Side-chain swaps in a minibinder against a type III secretion protein

The target is a type III secretion protein from Comamonadaceae, or possibly one domain of it. The site is almost entirely helical, with a stretch rich in acidic side chains beside a more hydrophobic patch.

Target sequence: MTDPSRQLQDARQLQRLRDLRERKALSALRVAEGEVAAAEQAVAERQRAMDRLQRERDDLSRRIVTDCAPTMGRLSAYVSATQEDLDDQLERTEYALIDDEDALSAAREKAAEARAAWLRAVSQNGSAQTLVDDARKALLRERDTRQEREDAPVPIPHL

Starting minibinder, 85 residues long: GEEERRALREGIAASIQKLKDIGEQKEILQREEARLVAAYEASSSKAERADLKRALVHVRRQLVRGEEAATITEILKANRERALA

Structure prediction before any mutation:
Amino acid sequence: MTDPSRQLQDARQLQRLRDLRERKALSALRVAEGEVAAAEQAVAERQRAMDRLQRERDDLSRRIVTDCAPTMGRLSAYVSATQEDLDDQLERTEYALIDDEDALSAAREKAAEARAAWLRAVSQNGSAQTLVDDARKALLRERDTRQEREDAPVPIPHL
Amino acid sequence: GEEERRALREGIAASIQKLKDIGEQKEILQREEARLVAAYEASSSKAERADLKRALVHVRRQLVRGEEAATITEILKANRERALA
């Protein structure tokens, strides 16, 4: 038969441990969520860089068609080199976007795992709270039973 | 003069040949693009899919460059045709 007072002390100790584990899991989740936000920003920045390069390439193409056609000389080596440089930059930027999107996907997986771990810790903390509540109720019942015995009428002598 | 007109006709013929060459390269690239798309859809390997995406970026960029070259060549051809008329 376990002492109710000791049972309550043990349950409260378990609850404090589960509180710490839950807080640690939440902190890990917040870190993982920060990594997702950073990866999202990196993708957005890469996309904007690619959009800028695409506009520059489109502008060059329009100028070649518009400006060269009426007064036609041959496309110069400079214009051809500029086209190749922009195409190379676009290709490298698109490669980098693929890598950034893969990193974002990996960060989202890690955050999902951290969230699942946090939810498990929340559930375990709830179970520990139930043990505290049950132990508290048991202690109160024991105290009430003892008081009723102590208040029992004193037997009448003679009687 | 006749020398100028002959030069214009030769330039038009060169443009026609260049457009034919661009069209043939386009067909080769389109077949490669289709092959790469099919391989991508069939692959379950993360590393292989990443490599296929990079190859698709390259092929698609070459297709864009070819279309631009065709557009420029058509414009040059049209200018020579107008000068010949």

All structures and outcomes here are computed predictions, plausible but unverified by experiment. Each design makes one or more swaps in the template, meaning the best binder so far, and is compared with it.

The starting binder meets the target with its second helix. Binder residues Lys53, Arg54, Val57, His58, Arg61 and Arg65 line the acidic stretch, Glu68 pairs with target Arg57, and the binder's Ile72 and Ile75 rest on the hydrophobic patch.

In what direction, if any, would R54F+L76Y move binding to the target? Prediction: sharply downward. The template's Arg54 lies against target Tyr95 and forms a salt bridge with Asp99, while its Leu76 only grazes target Met72. With both replaced by rings, no reliable pose emerges. Lost charge pairing or added bulk could be responsible, but the swaps cannot be separated.

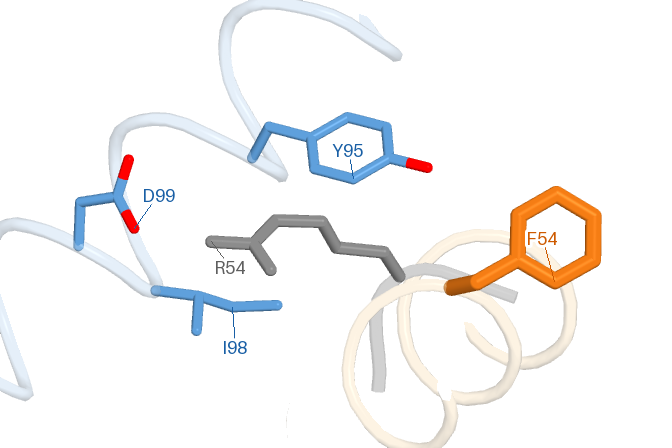
R54F beside target Tyr95, Ile98 and Asp99, with the old side chain gray, the new one orange and target residues blue. Only one of the repeated predictions is pictured each time, with dashes for its possible hydrogen bonds; the text goes by what most predictions agree on, which may be fewer bonds.

What's H58Y likely to do to binding? Prediction: greatly diminish it. Binder His58 hydrogen-bonds to target Glu91, and the tyrosine version finds no dependable placement. Tyrosine can also donate a hydrogen bond, but its longer reach may not suit this spacing.

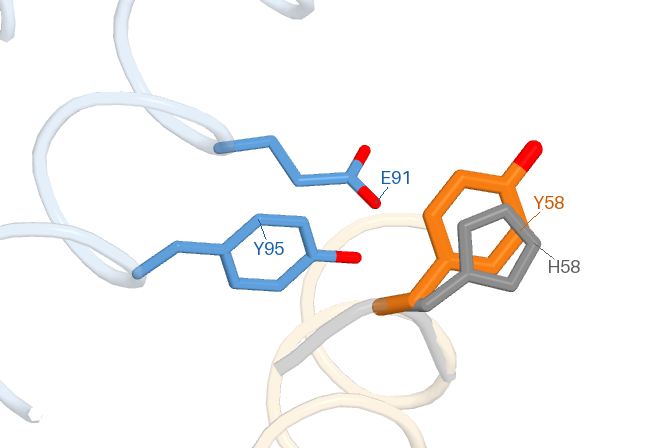
H58Y laid onto the template's pose, with target Glu91 and Tyr95.

Which way does K53L+I72V shift affinity for the target? Prediction: affinity likely drops steeply. Binder Lys53 rests against target Ile98, and binder Ile72 against target Ile64. Both replacements are hydrophobic but shorter, so lost reach might explain why this design has no convincing pose.

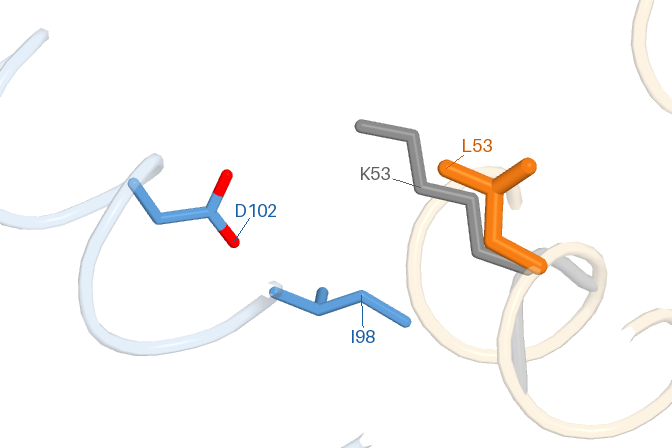
K53L laid onto the template's pose, with target Ile98 and Asp102.

In what direction, if any, would V57N move binding? Prediction: far downward. Binder Val57 nestles among target Glu91, Glu94 and Tyr95, whereas asparagine leaves the docking uncertain. A polar amide is probably a poor partner for the ring and the carbon stems of those glutamates.

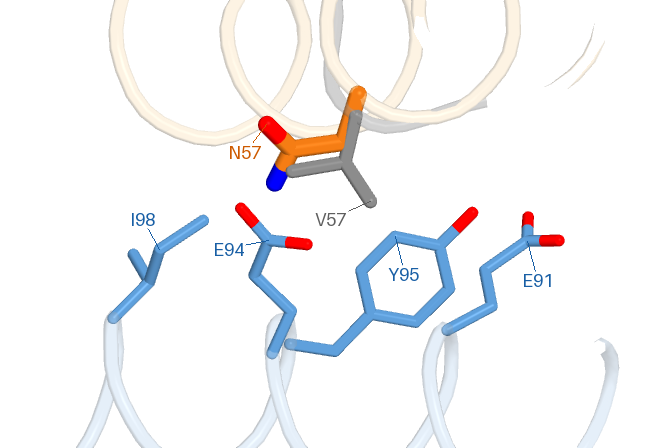
V57N laid onto the template's pose, with target Glu91, Glu94, Tyr95 and Ile98.

What's H58Y+R61Y likely to do to binding? Prediction: weaken it severely. Besides histidine's hydrogen bond to target Glu91, the binder gives up Arg61, which touches target Leu90 and pairs with Glu94. No trustworthy pose remains. Since H58Y alone does similar harm, this says little about tyrosine at position 61.

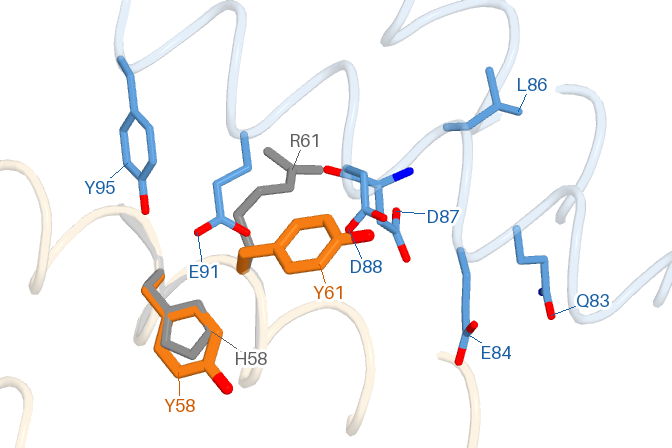
H58Y+R61Y laid onto the template's pose, with target residues including Asp87, Asp88, Glu91 and Tyr95.

Which way does R61N+E68F shift affinity? Prediction: down, by a wide margin. The swaps remove the charges behind the salt bridges to target Glu94 and Arg57. Phenylalanine also cannot reproduce the hydrogen bonds from binder Glu68 to target Ser61 and Gln83. Any of these losses might leave the design without a settled position.

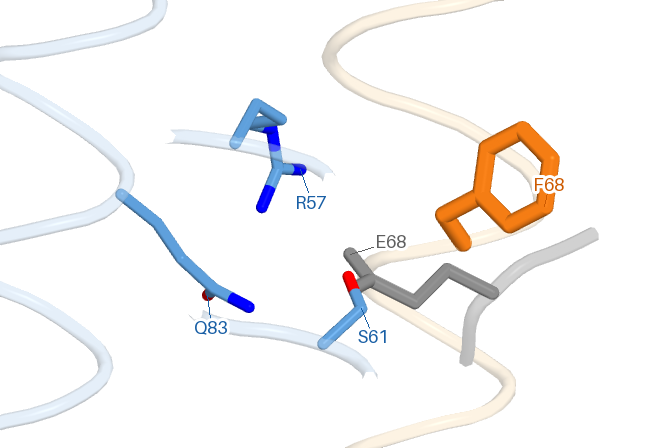
E68F with target Arg57, Ser61 and Gln83.

In what direction, if any, would K53E move binding? Prediction: downward. The lysine lying against target Ile98 becomes a shorter, negative side chain, and the pose becomes unreliable. Both the length and the charge could be drawbacks on this acidic surface.

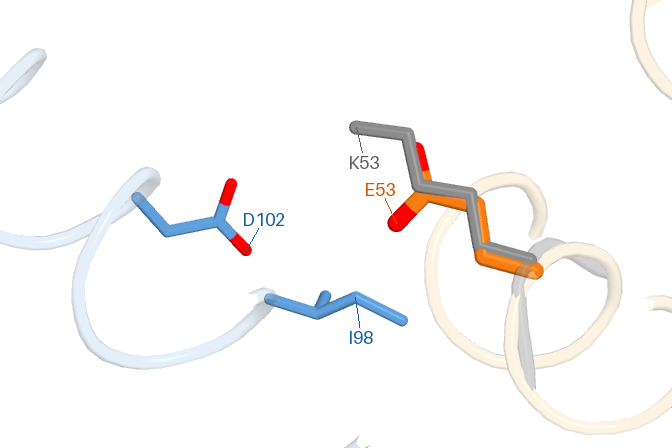
K53E laid onto the template's pose, with target Ile98 and Asp102.

What's K53V+R61A likely to do to binding? Prediction: diminish it drastically. Two long, positive binder side chains, which reach target Ile98, Leu90 and Glu94 between them, become short and neutral. The design cannot be placed with confidence, plausibly because it sacrifices both packing and attraction.

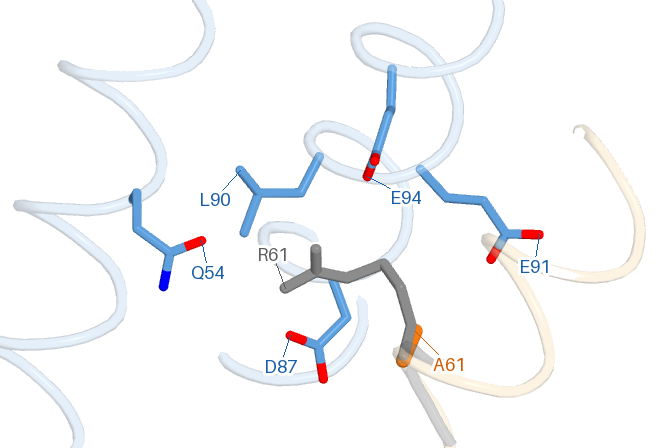
R61A laid onto the template's pose, with target Gln54, Asp87, Leu90, Glu91 and Glu94.

Which way does K53N shift affinity? Prediction: it likely falls sharply. Asparagine lacks the long carbon stem that lysine lays against target Ile98, and no clear pose appears. Neutral asparagine fares worse than negative glutamate, which suggests that length matters here and charge alone is not the explanation.

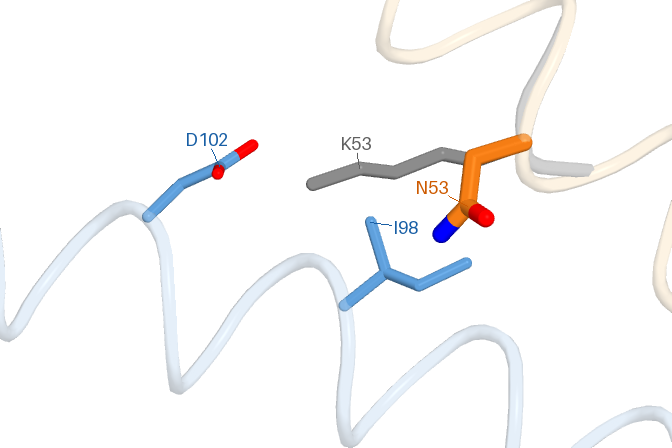
K53N laid onto the template's pose, with target Ile98 and Asp102.

In what direction, if any, would R54Y move binding? Prediction: upward. Binder Tyr54 keeps the contact with target Tyr95, adds Ile98, and replaces the salt bridge to Asp99 with a hydrogen bond. A ring tipped with a hydroxyl seems to suit this mix of greasy and acidic neighbors. The earlier phenylalanine lacks that hydroxyl, although its companion L76Y clouds the comparison.

The pose also shifts. Binder Leu8 meets target Pro70 and Thr71, and binder Lys53 pairs with target Asp102. Meanwhile binder Val57, Arg61 and Glu68 lose their links to target Glu91, Glu94 and Ser61, respectively. This design becomes the template.

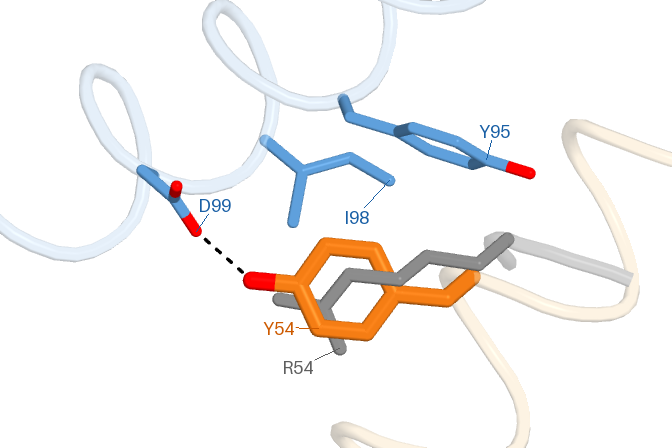
R54Y with target Tyr95, Ile98 and Asp99.

What's V57E+E68W likely to do to binding? Prediction: greatly weaken it. The template's Val57 now touches target Glu94, Tyr95 and Ile98. Its Glu68 bonds with target Gln54 and Arg57, though close to the like charges of Asp58 and Asp87. The new design has no dependable pose, perhaps because it puts an acid beside target Glu94, trades polar bonds for a bulky ring, or both.

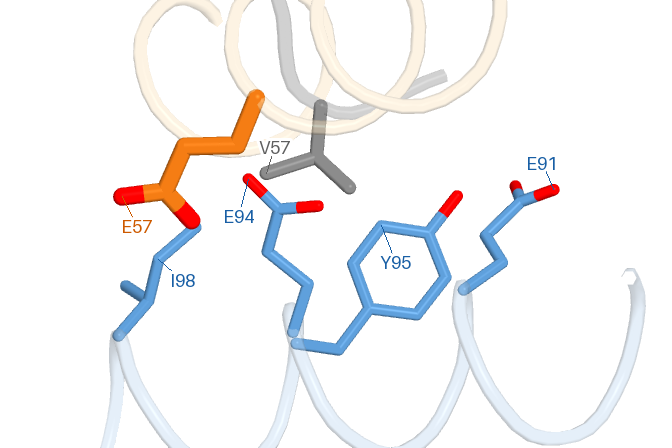
V57E laid onto the template's pose, with target Glu91, Glu94, Tyr95 and Ile98.

Which way does V57M shift affinity? Prediction: it likely drops. The binder adopts a different pose, where Met57 has no consistent partner in place of target Glu94, Tyr95 and Ile98. Hydrophobicity alone seems insufficient, and valine's compact shape may matter.

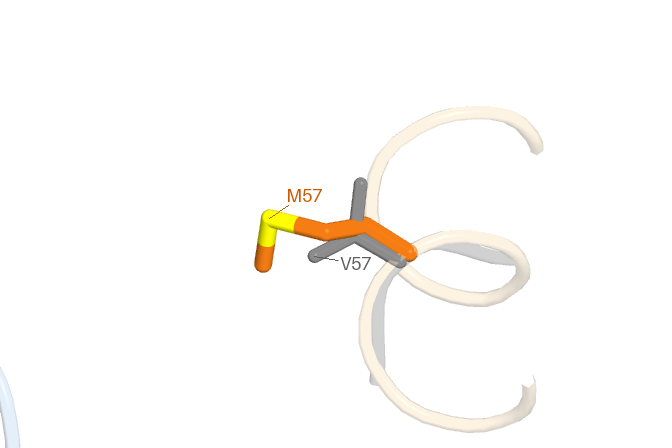
V57M with the template laid onto the new pose and no target residue near enough to draw.

In what direction, if any, would N79S move binding? Prediction: downward. Binder Asn79 only brushes target Val65 and Pro70, and serine makes no lasting contact. As the pose shifts, binder Leu8 leaves target Pro70 and Thr71, binder Val57 trades target Ile98 for Glu91, and binder Ile72 gains target Ile64. These mixed changes do not clearly explain the decline.

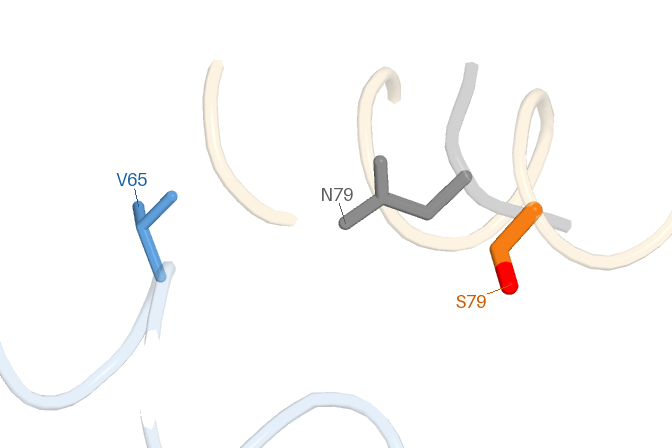
N79S with target Val65.

What's Y54S likely to do to binding? Prediction: reduce it severely. Binder Tyr54 spans target Tyr95, Ile98 and Asp99, and with serine no credible pose is found. The hydroxyl survives, so the ring's packing and reach are probably what is missing.

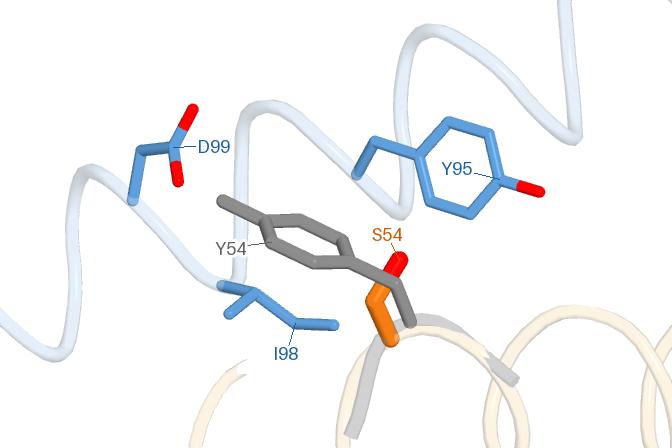
Y54S laid onto the template's pose, with target Tyr95, Ile98 and Asp99.

Which way does V57N shift affinity now that the template carries Tyr54? Prediction: steeply downward. The binder docks differently, and Asn57 keeps none of valine's contacts with target Glu94, Tyr95 and Ile98. An amide appears unsuitable in either background.

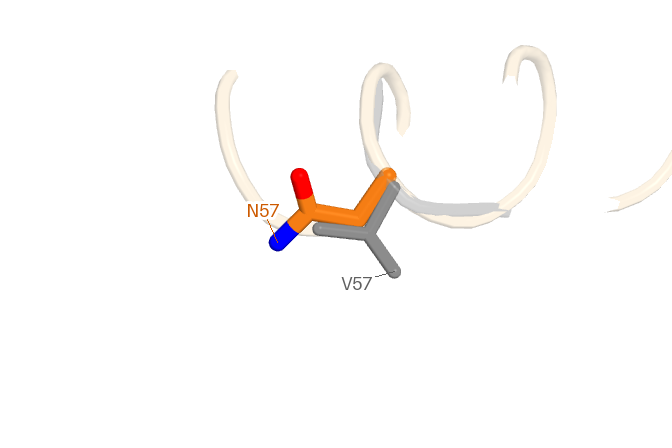
V57N with the template laid onto the new pose and no target residue near enough to draw.

In what direction, if any, would R61H+V64Q move binding? Prediction: strongly upward. Binder His61 keeps arginine's packing against target Leu90 and Glu91 but gives up its salt bridge to Asp87. Binder Val64 has no regular partner, whereas the longer Gln64 reaches target Arg57.

In the shifted pose, binder Lys46 and Arg65 gain salt bridges to target Glu109 and Glu91, respectively, and binder Glu68 settles against target Gln83. Binder Leu8 loses target Pro70 and Thr71, and binder Val57 loses target Ile98. The benefit may come from this reseating of the helix, and neither swap can be credited alone. Both join the template.

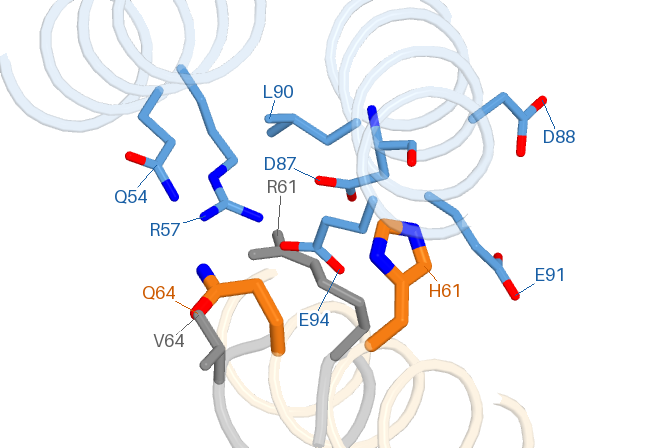
R61H+V64Q with target residues including Arg57, Asp87, Leu90 and Glu91.

What's K46T likely to do to binding? Prediction: diminish it. Binder Lys46 forms a salt bridge with target Glu109, while short, neutral threonine holds no stable contact. Losing that pair is the probable cause, and the template keeps its lysine.

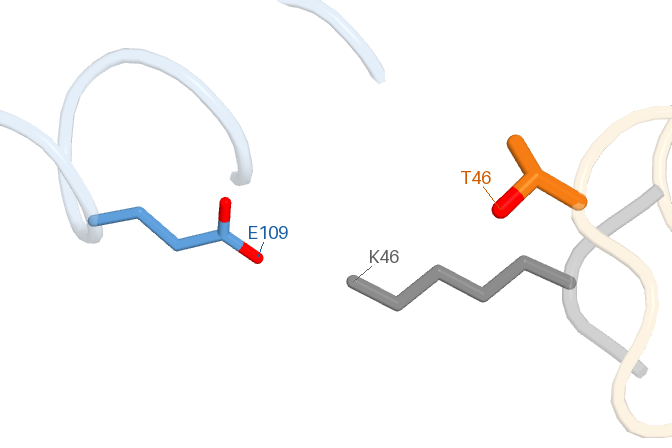
K46T with target Glu109.

The best design overall is R54Y+R61H+V64Q. It is predicted to bind far better than the start, with a confidently modelled interface.

Final sequence: GEEERRALREGIAASIQKLKDIGEQKEILQREEARLVAAYEASSSKAERADLKYALVHVRHQLQRGEEAATITEILKANRERALA

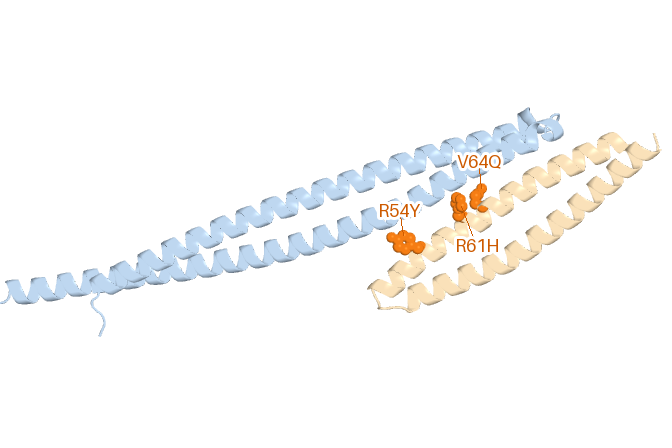
The final complex, with the target pale blue, the binder pale orange and the R54Y+R61H+V64Q side chains as orange spheres.

The predictions favor a binder helix with closely fitted packing around target Tyr95 and Ile98. That means a long lysine at binder position 53, a tyrosine at 54 that also bonds to target Asp99, and a compact valine at 57. Binder His58 supplies a hydrogen bond to target Glu91, and the binder's His61 and Gln64 are favored as a pair.

Positive side chains meet the surrounding acids, binder Lys46 pairing with target Glu109 and binder Arg65 with target Asp88 and Glu91. Farther along, binder Glu68 rests on target Gln83, the binder's Ile72, Ile75 and Leu76 gather around target Met72, and binder Asn79 bonds to the backbone of target Ala69. Of these, only positions 46 and 79 are tested singly.

The predictions argue against shortening binder positions 46, 53, 54 or 79, putting asparagine or methionine at 57, and enlarging 58 to tyrosine. Aromatic rings at 68 or 76 also look unpromising, though they appear only alongside other swaps.